A binder for this site has to cover hydrophobic side chains while negotiating the acidic and basic groups that lie among them. The target is a putative transcriptional regulator from Cyanophyceae, possibly a single domain of it, and the binder is an antibody Fv.

The target sequence is: MKKMYCRLAVLMAEKDPQLSQRQLAEDTKLGVTTINRLFRNDFSRVDTHTIETLCLYFRCEIGDLFVLRKVE

The starting Fv is: VH: EVQLVESGGGLVQPGGSLRLSCAASGFTDDDTYIHWVRQAPGKGLEWVASIIIFTGFAYYADSVKGRFTISADTSKNTAYLQMNSLRAEDTAVYYCARDSSIKSAGALTYWGQGTLVTVSS VL: DIQMTQSPSSLSASVGDRVTITCRASQSVKYRLAWYQQKPGKAPKLLIYSASRLLSGVPSRFSGSRSGTDFTLTISSLQPEDFATYYCQQVFRFPDTFGQGTKVEIK

Modelled complex:
């Protein structure tokens, strides 16, 4: 069984291990709450603007940000 | 119909400053970068800087970091490159360029005509 | 930083020839590789994006391919308007580095 998993924490660490969620919110003009929920994988919806903004910021594809991951 | 037009190039002494402009028209999708790419006479292409239009977050080549600042004014559909502490090796034609973002995977679909910057004493 | 090594630096060819230009990335850039054509005094023009996808309006004699970190631009039958300088560019990670260029000249 596969579930959607957001790789935001991985992308943040790969870009800059010192990058905080608050700094990311400031850099992207996204809400801190939105970023925190993506970081913790505590979400059921994501708007297109959020996805597009993060993909531009991290220079990645949508499939680098969201993947399907096997859950036991 | 889509156009990018650079302006602001010219002759400047070493250590001087210059501001380039890139006026954009005809664009209907805005979630992308604007880039500056330069080409020294007789040489190849060099990426200089990029900005995410609506966030204002910017990226720079090491050769210009701390000296150049890219910015965008969405109300005027214009991007800028502020160049300070200019050096002879900054002499080049400066192009602004814009990708069509999602489909082109960051490739530079649209280019201006270029503006020449000459840094010479 | 990702280095793009382009070869040859120049070549001479006749109309009708098959021309191949290569570009090697110093590390993986996946498929995020673009090819440009530039004529003297003009801005570059995008030909190929995502390593192998032709931009709309580009003649089908142009093609691109990828093998790992090696990328190839091919012109199957060179035309008079194809004499120009060609550049690759990786767009995987800033700085978006270009290859050094390949000048294609009339033999």
């Amino acid at each position: 069984m596969k579930k959607m998993y957001c790789r935001l924490a991985v992308l943040m660490a790969e870009k800059d291990p010192q990058l905080s969620q608050r700094q990311l919110a400031e850099d992207t003009k996204l809400g801190v709450t939105t970023i925190n929920r993506l970081f913790r994988n505590d979400f059921s919806r994501v708007d297109t603007h959020t996805i597009e903004t993060l993909c531009l910021y991290f220079r990645c594809e949508i499939g680098d940000l969201f993947v399907l991951r096997k859950v036991e | 119909e889509v156009q990018l037009v650079e302006s602001g190039g010219g002759l400047v002494q070493p250590g001087g400053s210059l501001r380039l402009s890139c006026a954009a028209s005809g664009f209907t999708d805005d979630d992308t970068y604007i880039h500056w790419v330069r080409q020294a006479p007789g040489k190849g292409l060099e990426w200089v800087a990029s900005i995410i239009i609506f966030t204002g977050f910017a990226y720079y080549a090491d050769s210009v970091k701390g000296r150049f600042t890219i910015s965008a004014d969405t109300s005027k559909n214009t991007a800028y490159l502020q160049m300070n502490s200019l050096r002879a090796e900054d002499t080049a034609v400066y192009y602004c360029a814009r990708d069509s973002s999602i489909k082109s995977a960051g490739a530079l679909t649209y280019w201006g005509q270029g503006t020449l910057v000459t840094v010479s004493s | 930083d990702i280095q793009m090594t382009q070869s040859p630096s120049s070549l001479s060819a006749s109309v009708g020839d098959r021309v191949t230009i290569t570009c090697r990335a110093s590390q993986s850039v996946k498929y995020r590789l673009a090819w440009y054509q530039q004529k003297p005094g003009k801005a570059p023009k995008l030909l190929i994006y995502s390593a192998s996808r032709l931009l709309s309006g580009v003649p089908s004699r142009f093609s691109g391919s990828r093998s790992g970190t090696d990328f190839t631009l091919t012109i199957s039958s060179l035309q008079p308007e194809d004499f120009a300088t060609y550049y690759c560019q990786q767009v995987f990670r800033f700085p978006d580095t270009f290859g050094q260029g390949t000048k294609v000249e009339i033999k």

All structures and binding outcomes here come from computation, not from experiment. Binder residues carry a VH or VL label, and unlabelled residues belong to the target. Numbering runs sequentially along each chain, without an antibody scheme. Each variant is built from the best design so far, called the parent, and is compared with it.

The first variant combines VH Phe57Leu with VL Tyr31Gly. The phenylalanine, in CDR-H2, rests against target Asp27 and Tyr57, while the tyrosine, in CDR-L1, has no lasting contact. For this pair, the predicted binding verdict is unfavorable. The leucine keeps Tyr57 but misses Asp27, and the CDR-L1 salt bridges to Glu61 and Asp64 disappear. Either swap could be responsible, and the starting design remains the parent.

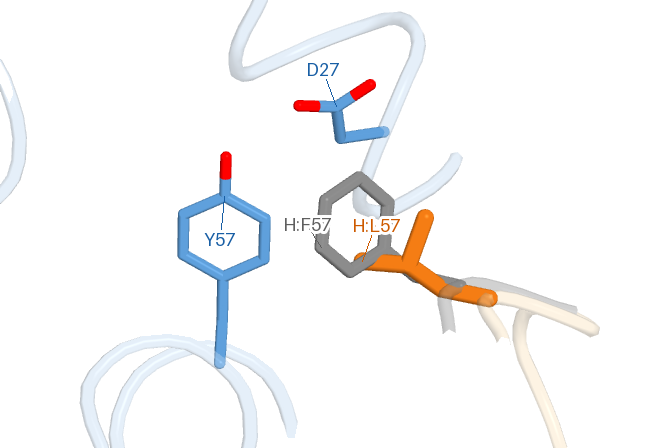
VH Phe57Leu is shown beside target Asp27 and Tyr57, with the old side chain gray, the new one orange and target residues blue. Only one of the repeated predictions is pictured each time, with dashes for its possible hydrogen bonds; some don't hold up in repeat predictions, and the text doesn't count them.

Next, VH Asp31Met replaces a CDR-H1 acid that sits near the like charge of target Glu52, and VH Phe57Gly removes the ring lying against Asp27 and Tyr57. Relative to the parent, the combination is expected to be highly detrimental to binding. No reliable bound arrangement emerges, so there are no new contacts to inspect. Glycine may leave a gap or loosen the loop, but its effect cannot be separated from the methionine's.

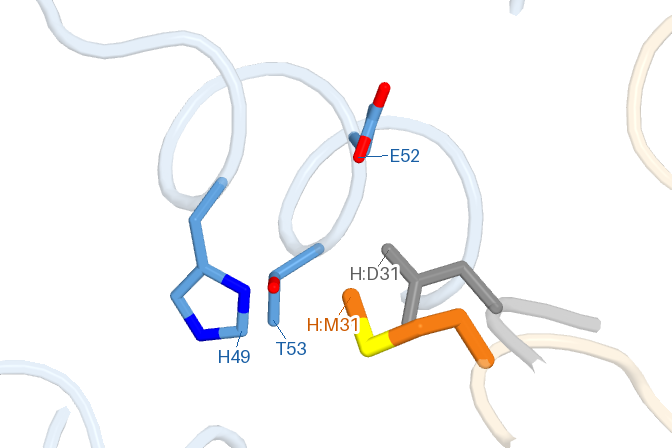
VH Asp31Met is overlaid on the parent's pose near target His49, Glu52 and Thr53.

VH Thr55Leu and VH Phe57Val both alter CDR-H2, where the threonine touches target Thr28 and the phenylalanine meets Asp27 and Tyr57. Following these swaps, the Fv is predicted to bind more tightly. The leucine spans Thr28, Lys29 and Thr53, the valine retains Asp27, and VH Tyr59 moves its hydrogen bond from the Tyr57 backbone to Lys15. Broader nonpolar packing plausibly outweighs the loss of the CDR-L1 salt bridges. Both swaps enter the new parent.

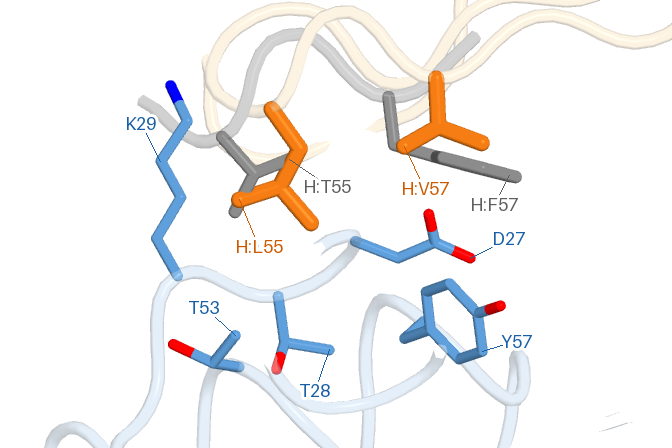
VH Thr55Leu and VH Phe57Val appear with target Asp27, Thr28, Lys29, Thr53 and Tyr57.

VH Thr32Ser trims a CDR-H1 residue that grazes target Leu56, and VL Val91Gly trims a CDR-L3 residue whose backbone hydrogen bonds to Arg59. The computed binding verdict is neutral, and the parent stays. Both contacts survive, probably because neither relies much on the atoms removed.

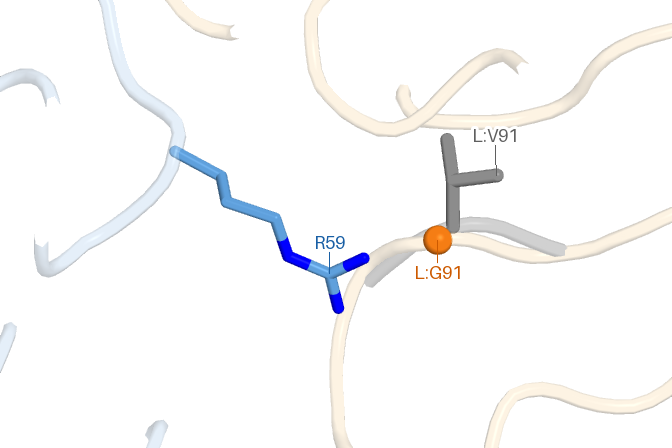
VL Val91Gly is shown with target Arg59.

Another variant joins VH Tyr33Leu to VH Leu55Phe. The CDR-H1 tyrosine lies against target Leu56 and Arg59 and hydrogen bonds to the Tyr57 backbone, while VH Leu55 covers Thr28, Lys29 and Thr53. Together the swaps are predicted to harm binding severely, and the model finds no convincing complex. Leucine cannot supply the tyrosine's side-chain hydrogen bond, and the new ring may fit poorly, so both could contribute.

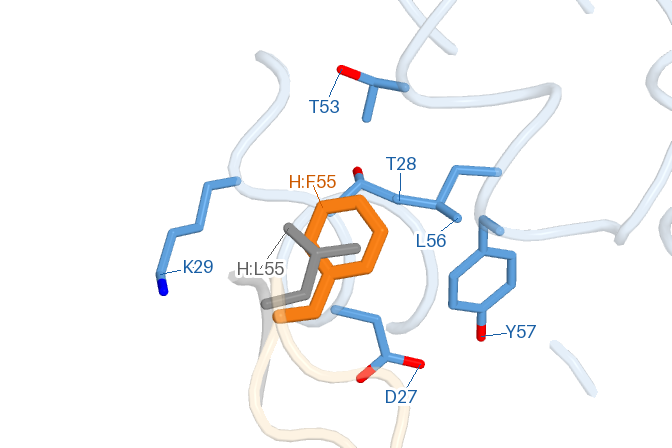
VH Leu55Phe is drawn among target Asp27, Thr28, Lys29, Thr53, Leu56 and Tyr57.

VH Leu55Phe, on the same patch, now accompanies VH Lys103Phe, which replaces a CDR-H3 lysine in glancing contact with target Glu61. With these swaps, the Fv is expected to bind less tightly. VH Phe55 gives up Lys29 and reaches Leu56 and Tyr57, while VH Tyr33 loses its packing against Leu56 and VH Ile52 loses Tyr57. VH Phe103 finds no stable partner. The CDR-H2 ring may be displacing its neighbors, a reminder that one residue's added contacts can come at another's expense.

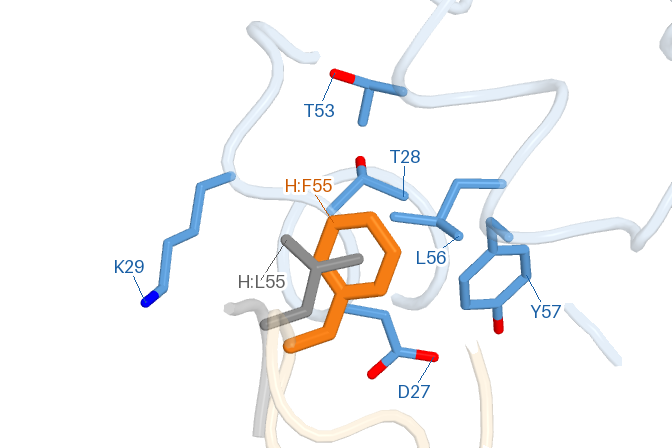
VH Leu55Phe is seen against target residues including Thr28, Thr53, Leu56 and Tyr57.

VL Asp96Asn changes only the CDR-L3 acid that forms a salt bridge with target Arg59. For this swap, the predicted binding verdict is strongly unfavorable. The asparagine scarcely reaches Arg59, and both VH Tyr33 and VH Ile52 lose their packing against Leu56, although VH Asp99 picks up a salt bridge to the arginine. Because aspartate and asparagine are nearly the same size, the likely requirement is a negative charge at this particular spot.

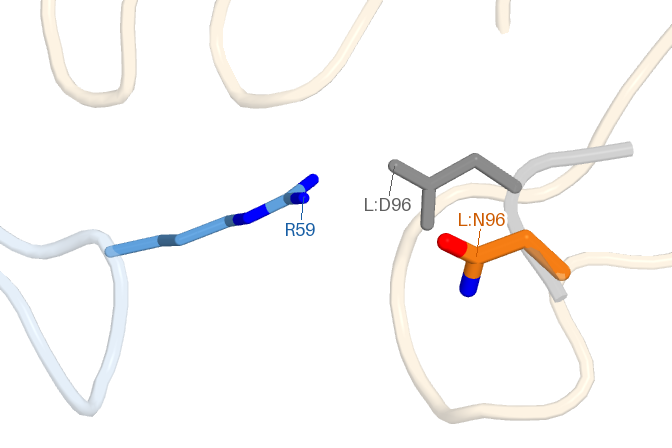
VL Asp96Asn appears next to target Arg59.

VH Leu55Phe is then paired with VH Tyr59Asp. The leucine touches target Thr28, Lys29 and Thr53, and the CDR-H2 tyrosine both leans on Lys15 and hydrogen bonds to it. The pair is expected to be very damaging to binding, and no dependable pose results. Aspartate could attract a lysine in principle, but it lacks tyrosine's reach and surface. The accompanying phenylalanine leaves the blame uncertain.

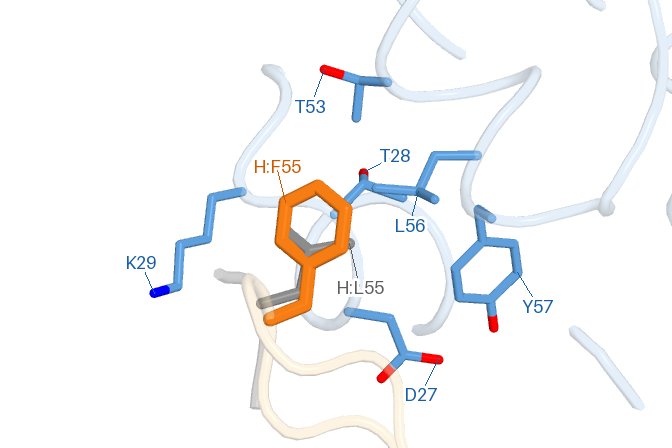
VH Leu55Phe is displayed with target Asp27 through Lys29, Thr53, Leu56 and Tyr57.

VH Phe54Ile comes with VL Val91Tyr. The CDR-H2 phenylalanine contacts target Leu56 and makes a backbone hydrogen bond to Lys29, while the valine's backbone bonds to Arg59. After these swaps, the Fv is predicted to hold the target more tightly. The isoleucine still meets Leu56 and the tyrosine keeps the bond to Arg59, so the contacts do not explain the gain or show which swap supplies it. Both are carried forward.

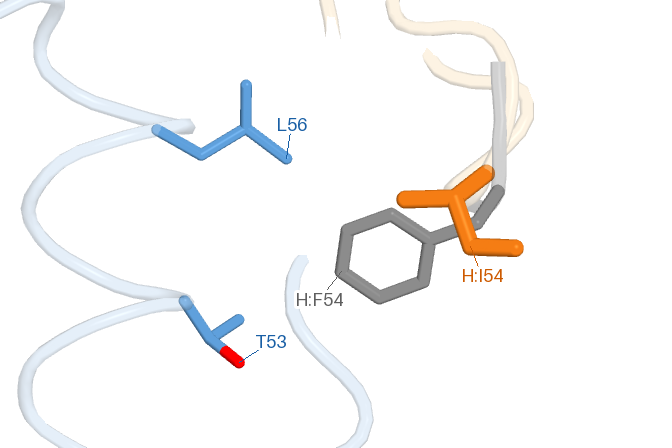
VH Phe54Ile is shown near target Thr53 and Leu56.

VH Ser101His enlarges a CDR-H3 residue with no persistent target contact. The modelled binding verdict is neutral, leaving the parent unchanged. VL Arg32 gains a hydrogen bond to the backbone of target Phe58, but the histidine itself stays unengaged, which probably accounts for the lack of effect.

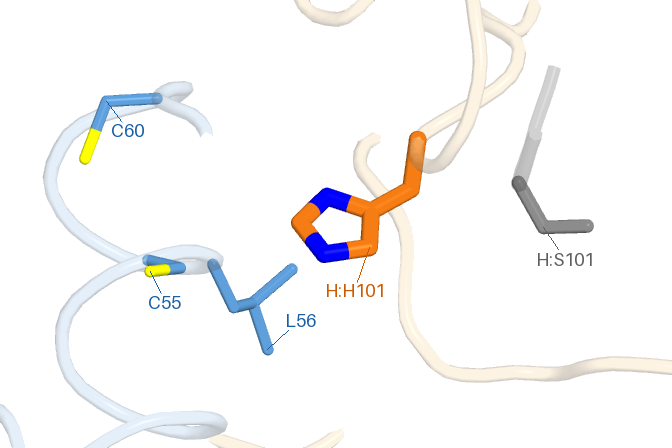
VH Ser101His is drawn with target Cys55, Leu56 and Cys60.

VH Tyr33Phe and VH Leu55Glu are tested together. In this parent, the tyrosine hydrogen bonds to the backbones of target Leu56 and Tyr57 and presses against Leu56 and Arg59, while the leucine covers Thr28 and Thr53. The swaps are predicted to be highly detrimental to binding, with no trustworthy placement of the Fv. Losing the hydroxyl and putting a water-loving carboxylate into a packed position are both plausible causes.

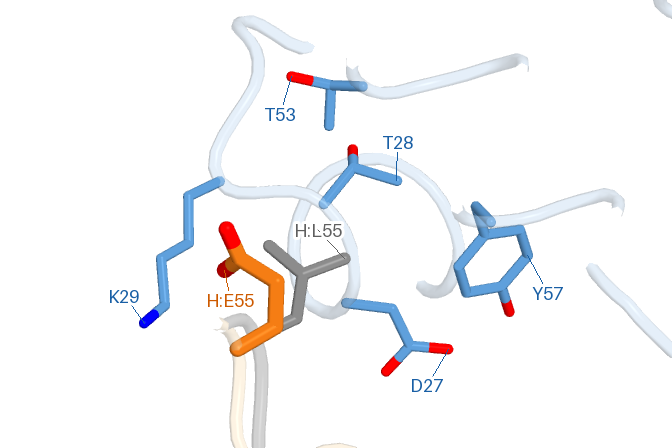
VH Leu55Glu is overlaid on the parent's pose beside target Asp27, Thr28, Lys29, Thr53 and Tyr57.

VL Arg93Gly removes a CDR-L3 arginine that hydrogen bonds to the backbone of target Glu14. Following this swap, the Fv is expected to bind about as tightly as the parent, which is retained. The glycine loses that bond and merely brushes Arg59, suggesting that the arginine adds little overall.

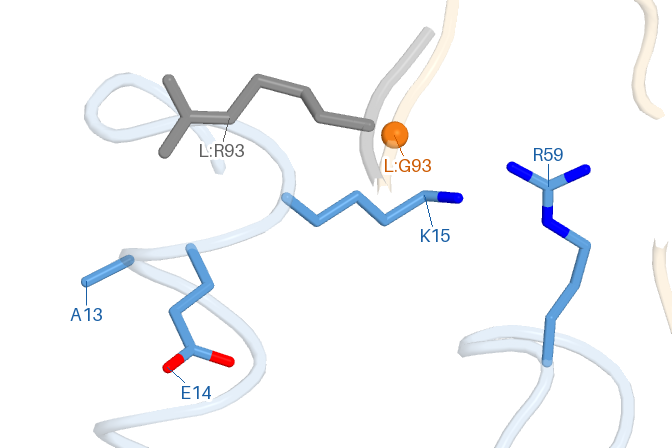
VL Arg93Gly appears with target Ala13, Glu14, Lys15 and Arg59.

VH Leu55Ile exchanges the leucine on target Thr28 and Thr53 for its isomer. Here the computed binding verdict is unfavorable. The isoleucine touches both threonines and Lys29, but VH Tyr59 leaves Lys15 for the Tyr57 backbone, and VH Tyr33 trades its bond to that backbone for one to Arg59. Branching closer to the main chain may shift how the loop sits, so shape seems to matter even when size is unchanged.

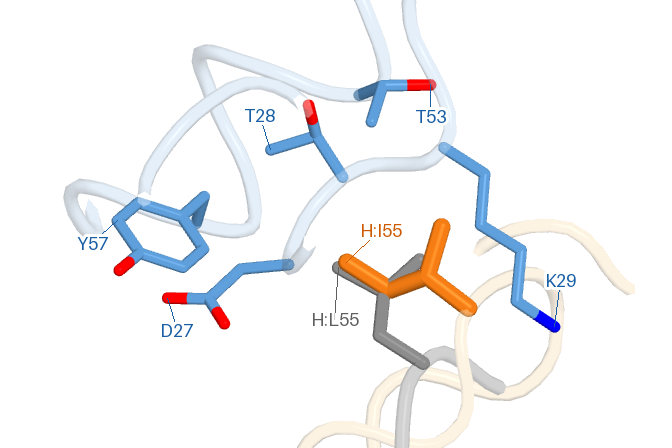
VH Leu55Ile is shown among target Asp27, Thr28, Lys29, Thr53 and Tyr57.

VH Tyr33Arg replaces the ring that lies on target Leu56 and Arg59 and bonds to the Leu56 and Tyr57 backbones. The swap is predicted to be neutral for binding and is not kept. The arginine preserves the Leu56 hydrogen bond and packs along Arg59 despite their like charges, while VH Gly106 and VL Tyr91 add contacts to Arg59. A long hydrogen-bond donor can apparently stand in for tyrosine.

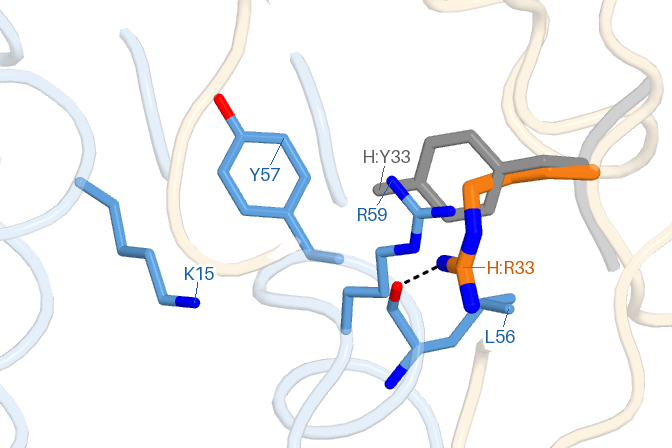
VH Tyr33Arg is drawn with target Lys15, Leu56, Tyr57 and Arg59.

VH Asp31Lys reverses the charge of a residue that now only skims target Leu56 and that lay near Glu52 in the starting design. With this swap, the Fv is predicted to bind more tightly. The lysine forms a salt bridge with Glu52, and VL Arg93 gains contact with Lys15. This lone swap earns the credit, most likely by placing a long, positive side chain within reach of the acid. It joins the parent.

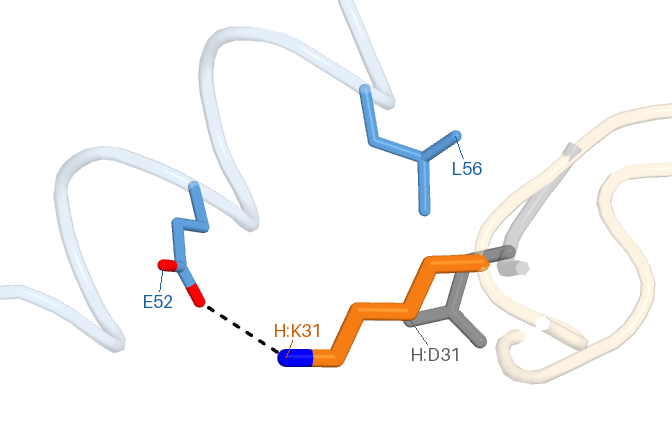
VH Asp31Lys appears beside target Glu52 and Leu56.

Within CDR-H3, VH Ser101His is combined with VH Ala105Leu. The serine has no regular partner, and the alanine sits against target Arg59. The predicted binding verdict for the pair is neutral, so neither is adopted. The histidine remains unengaged, the leucine reaches Leu56 as well as Arg59, and VL Arg93 loses Lys15. Small gains and losses may cancel.

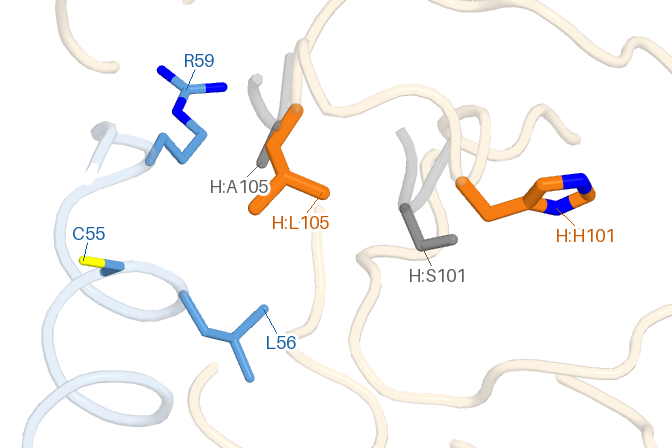
VH Ala105Leu and VH Ser101His are shown with target Cys55, Leu56 and Arg59.

VH Ala105Leu, at the same Arg59 contact, is also tried with VH Asp29Ser, at a CDR-H1 position that does not consistently touch the target. Relative to the parent, these swaps are expected to be neutral for binding, and they are set aside. The serine stays free, the leucine again adds Leu56, and VL Arg93 again loses Lys15. Extra bulk at VH position 105 seems tolerated but unrewarded.

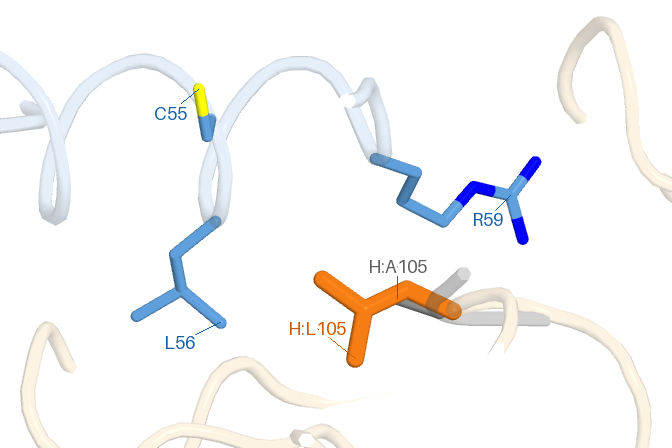
VH Ala105Leu is seen near target Cys55, Leu56 and Arg59.

VL Arg53Ser and VL Arg93His replace two arginines. The former, in CDR-L2, has no settled contact, while the latter bonds to the backbone of target Glu14 and touches Lys15. Following both swaps, the Fv is predicted to bind about as tightly as the parent, which stands. The serine is unengaged, and the histidine keeps the hydrogen bond and packs against Glu14 as VL Phe92 loses that contact. Neither positive charge appears essential.

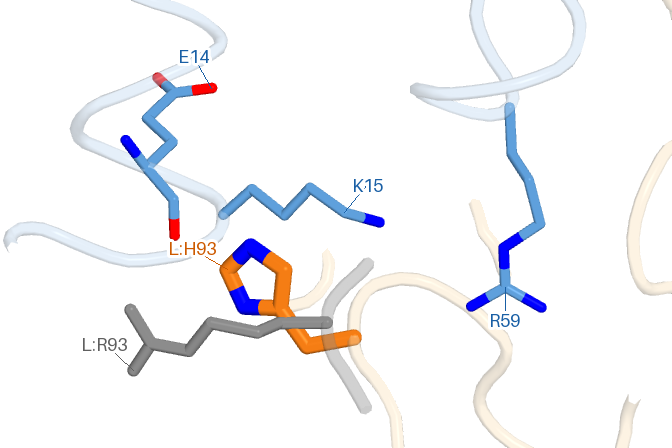
VL Arg93His is drawn beside target Glu14, Lys15 and Arg59.

The best design overall carries VH Asp31Lys, VH Phe54Ile, VH Thr55Leu, VH Phe57Val and VL Val91Tyr. It is predicted to bind far better than the starting Fv, and its interface is modelled with confidence.

Its sequence is: VH: EVQLVESGGGLVQPGGSLRLSCAASGFTDDKTYIHWVRQAPGKGLEWVASIIIILGVAYYADSVKGRFTISADTSKNTAYLQMNSLRAEDTAVYYCARDSSIKSAGALTYWGQGTLVTVSS VL: DIQMTQSPSSLSASVGDRVTITCRASQSVKYRLAWYQQKPGKAPKLLIYSASRLLSGVPSRFSGSRSGTDFTLTISSLQPEDFATYYCQQYFRFPDTFGQGTKVEIK

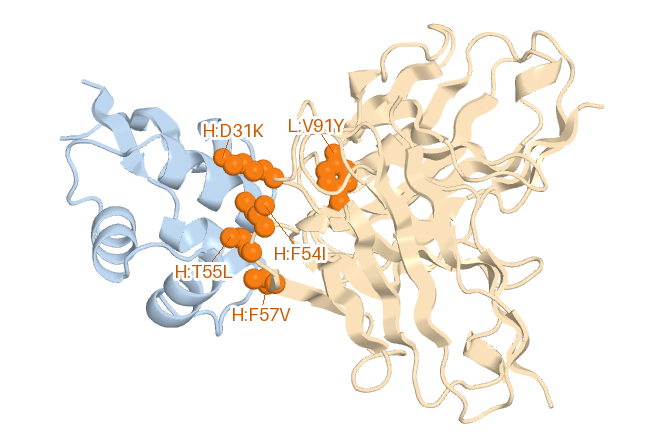
The whole final complex shows the target in pale blue and the binder in pale orange, with side chains that differ from the start as orange spheres.

The predictions favor a binder that answers two target charges directly, with an acid at VL position 96 for Arg59 and a lysine at VH position 31 for Glu52. Target Arg59 is further surrounded by VH Tyr33, VH Ala105, VL Phe94 and the backbone of VL Tyr91. To the side, VL Lys30 and VL Arg32 pair with Glu14 and Asp64, although no swap tests them.

Across target Asp27, Thr28, Thr53, Leu56 and Tyr57, the favored surface is an aliphatic CDR-H2 made of VH Ile52, VH Ile54, VH Leu55 and VH Val57, with VH Tyr59 reaching Lys15. VH position 33 appears to suit a long side chain that can both pack and donate a hydrogen bond to the target backbone, as tyrosine and arginine do.

The predictions argue against neutralizing VL Asp96 or replacing VH Leu55, even with isoleucine. Phenylalanine or glutamate there, leucine or phenylalanine at VH position 33, glycine or leucine at VH position 57, and aspartate at VH position 59 also call for caution, though each is seen only alongside another swap. The changes tried at VH positions 29, 32, 101 and 105 and VL positions 53 and 93 leave predicted binding essentially where it was.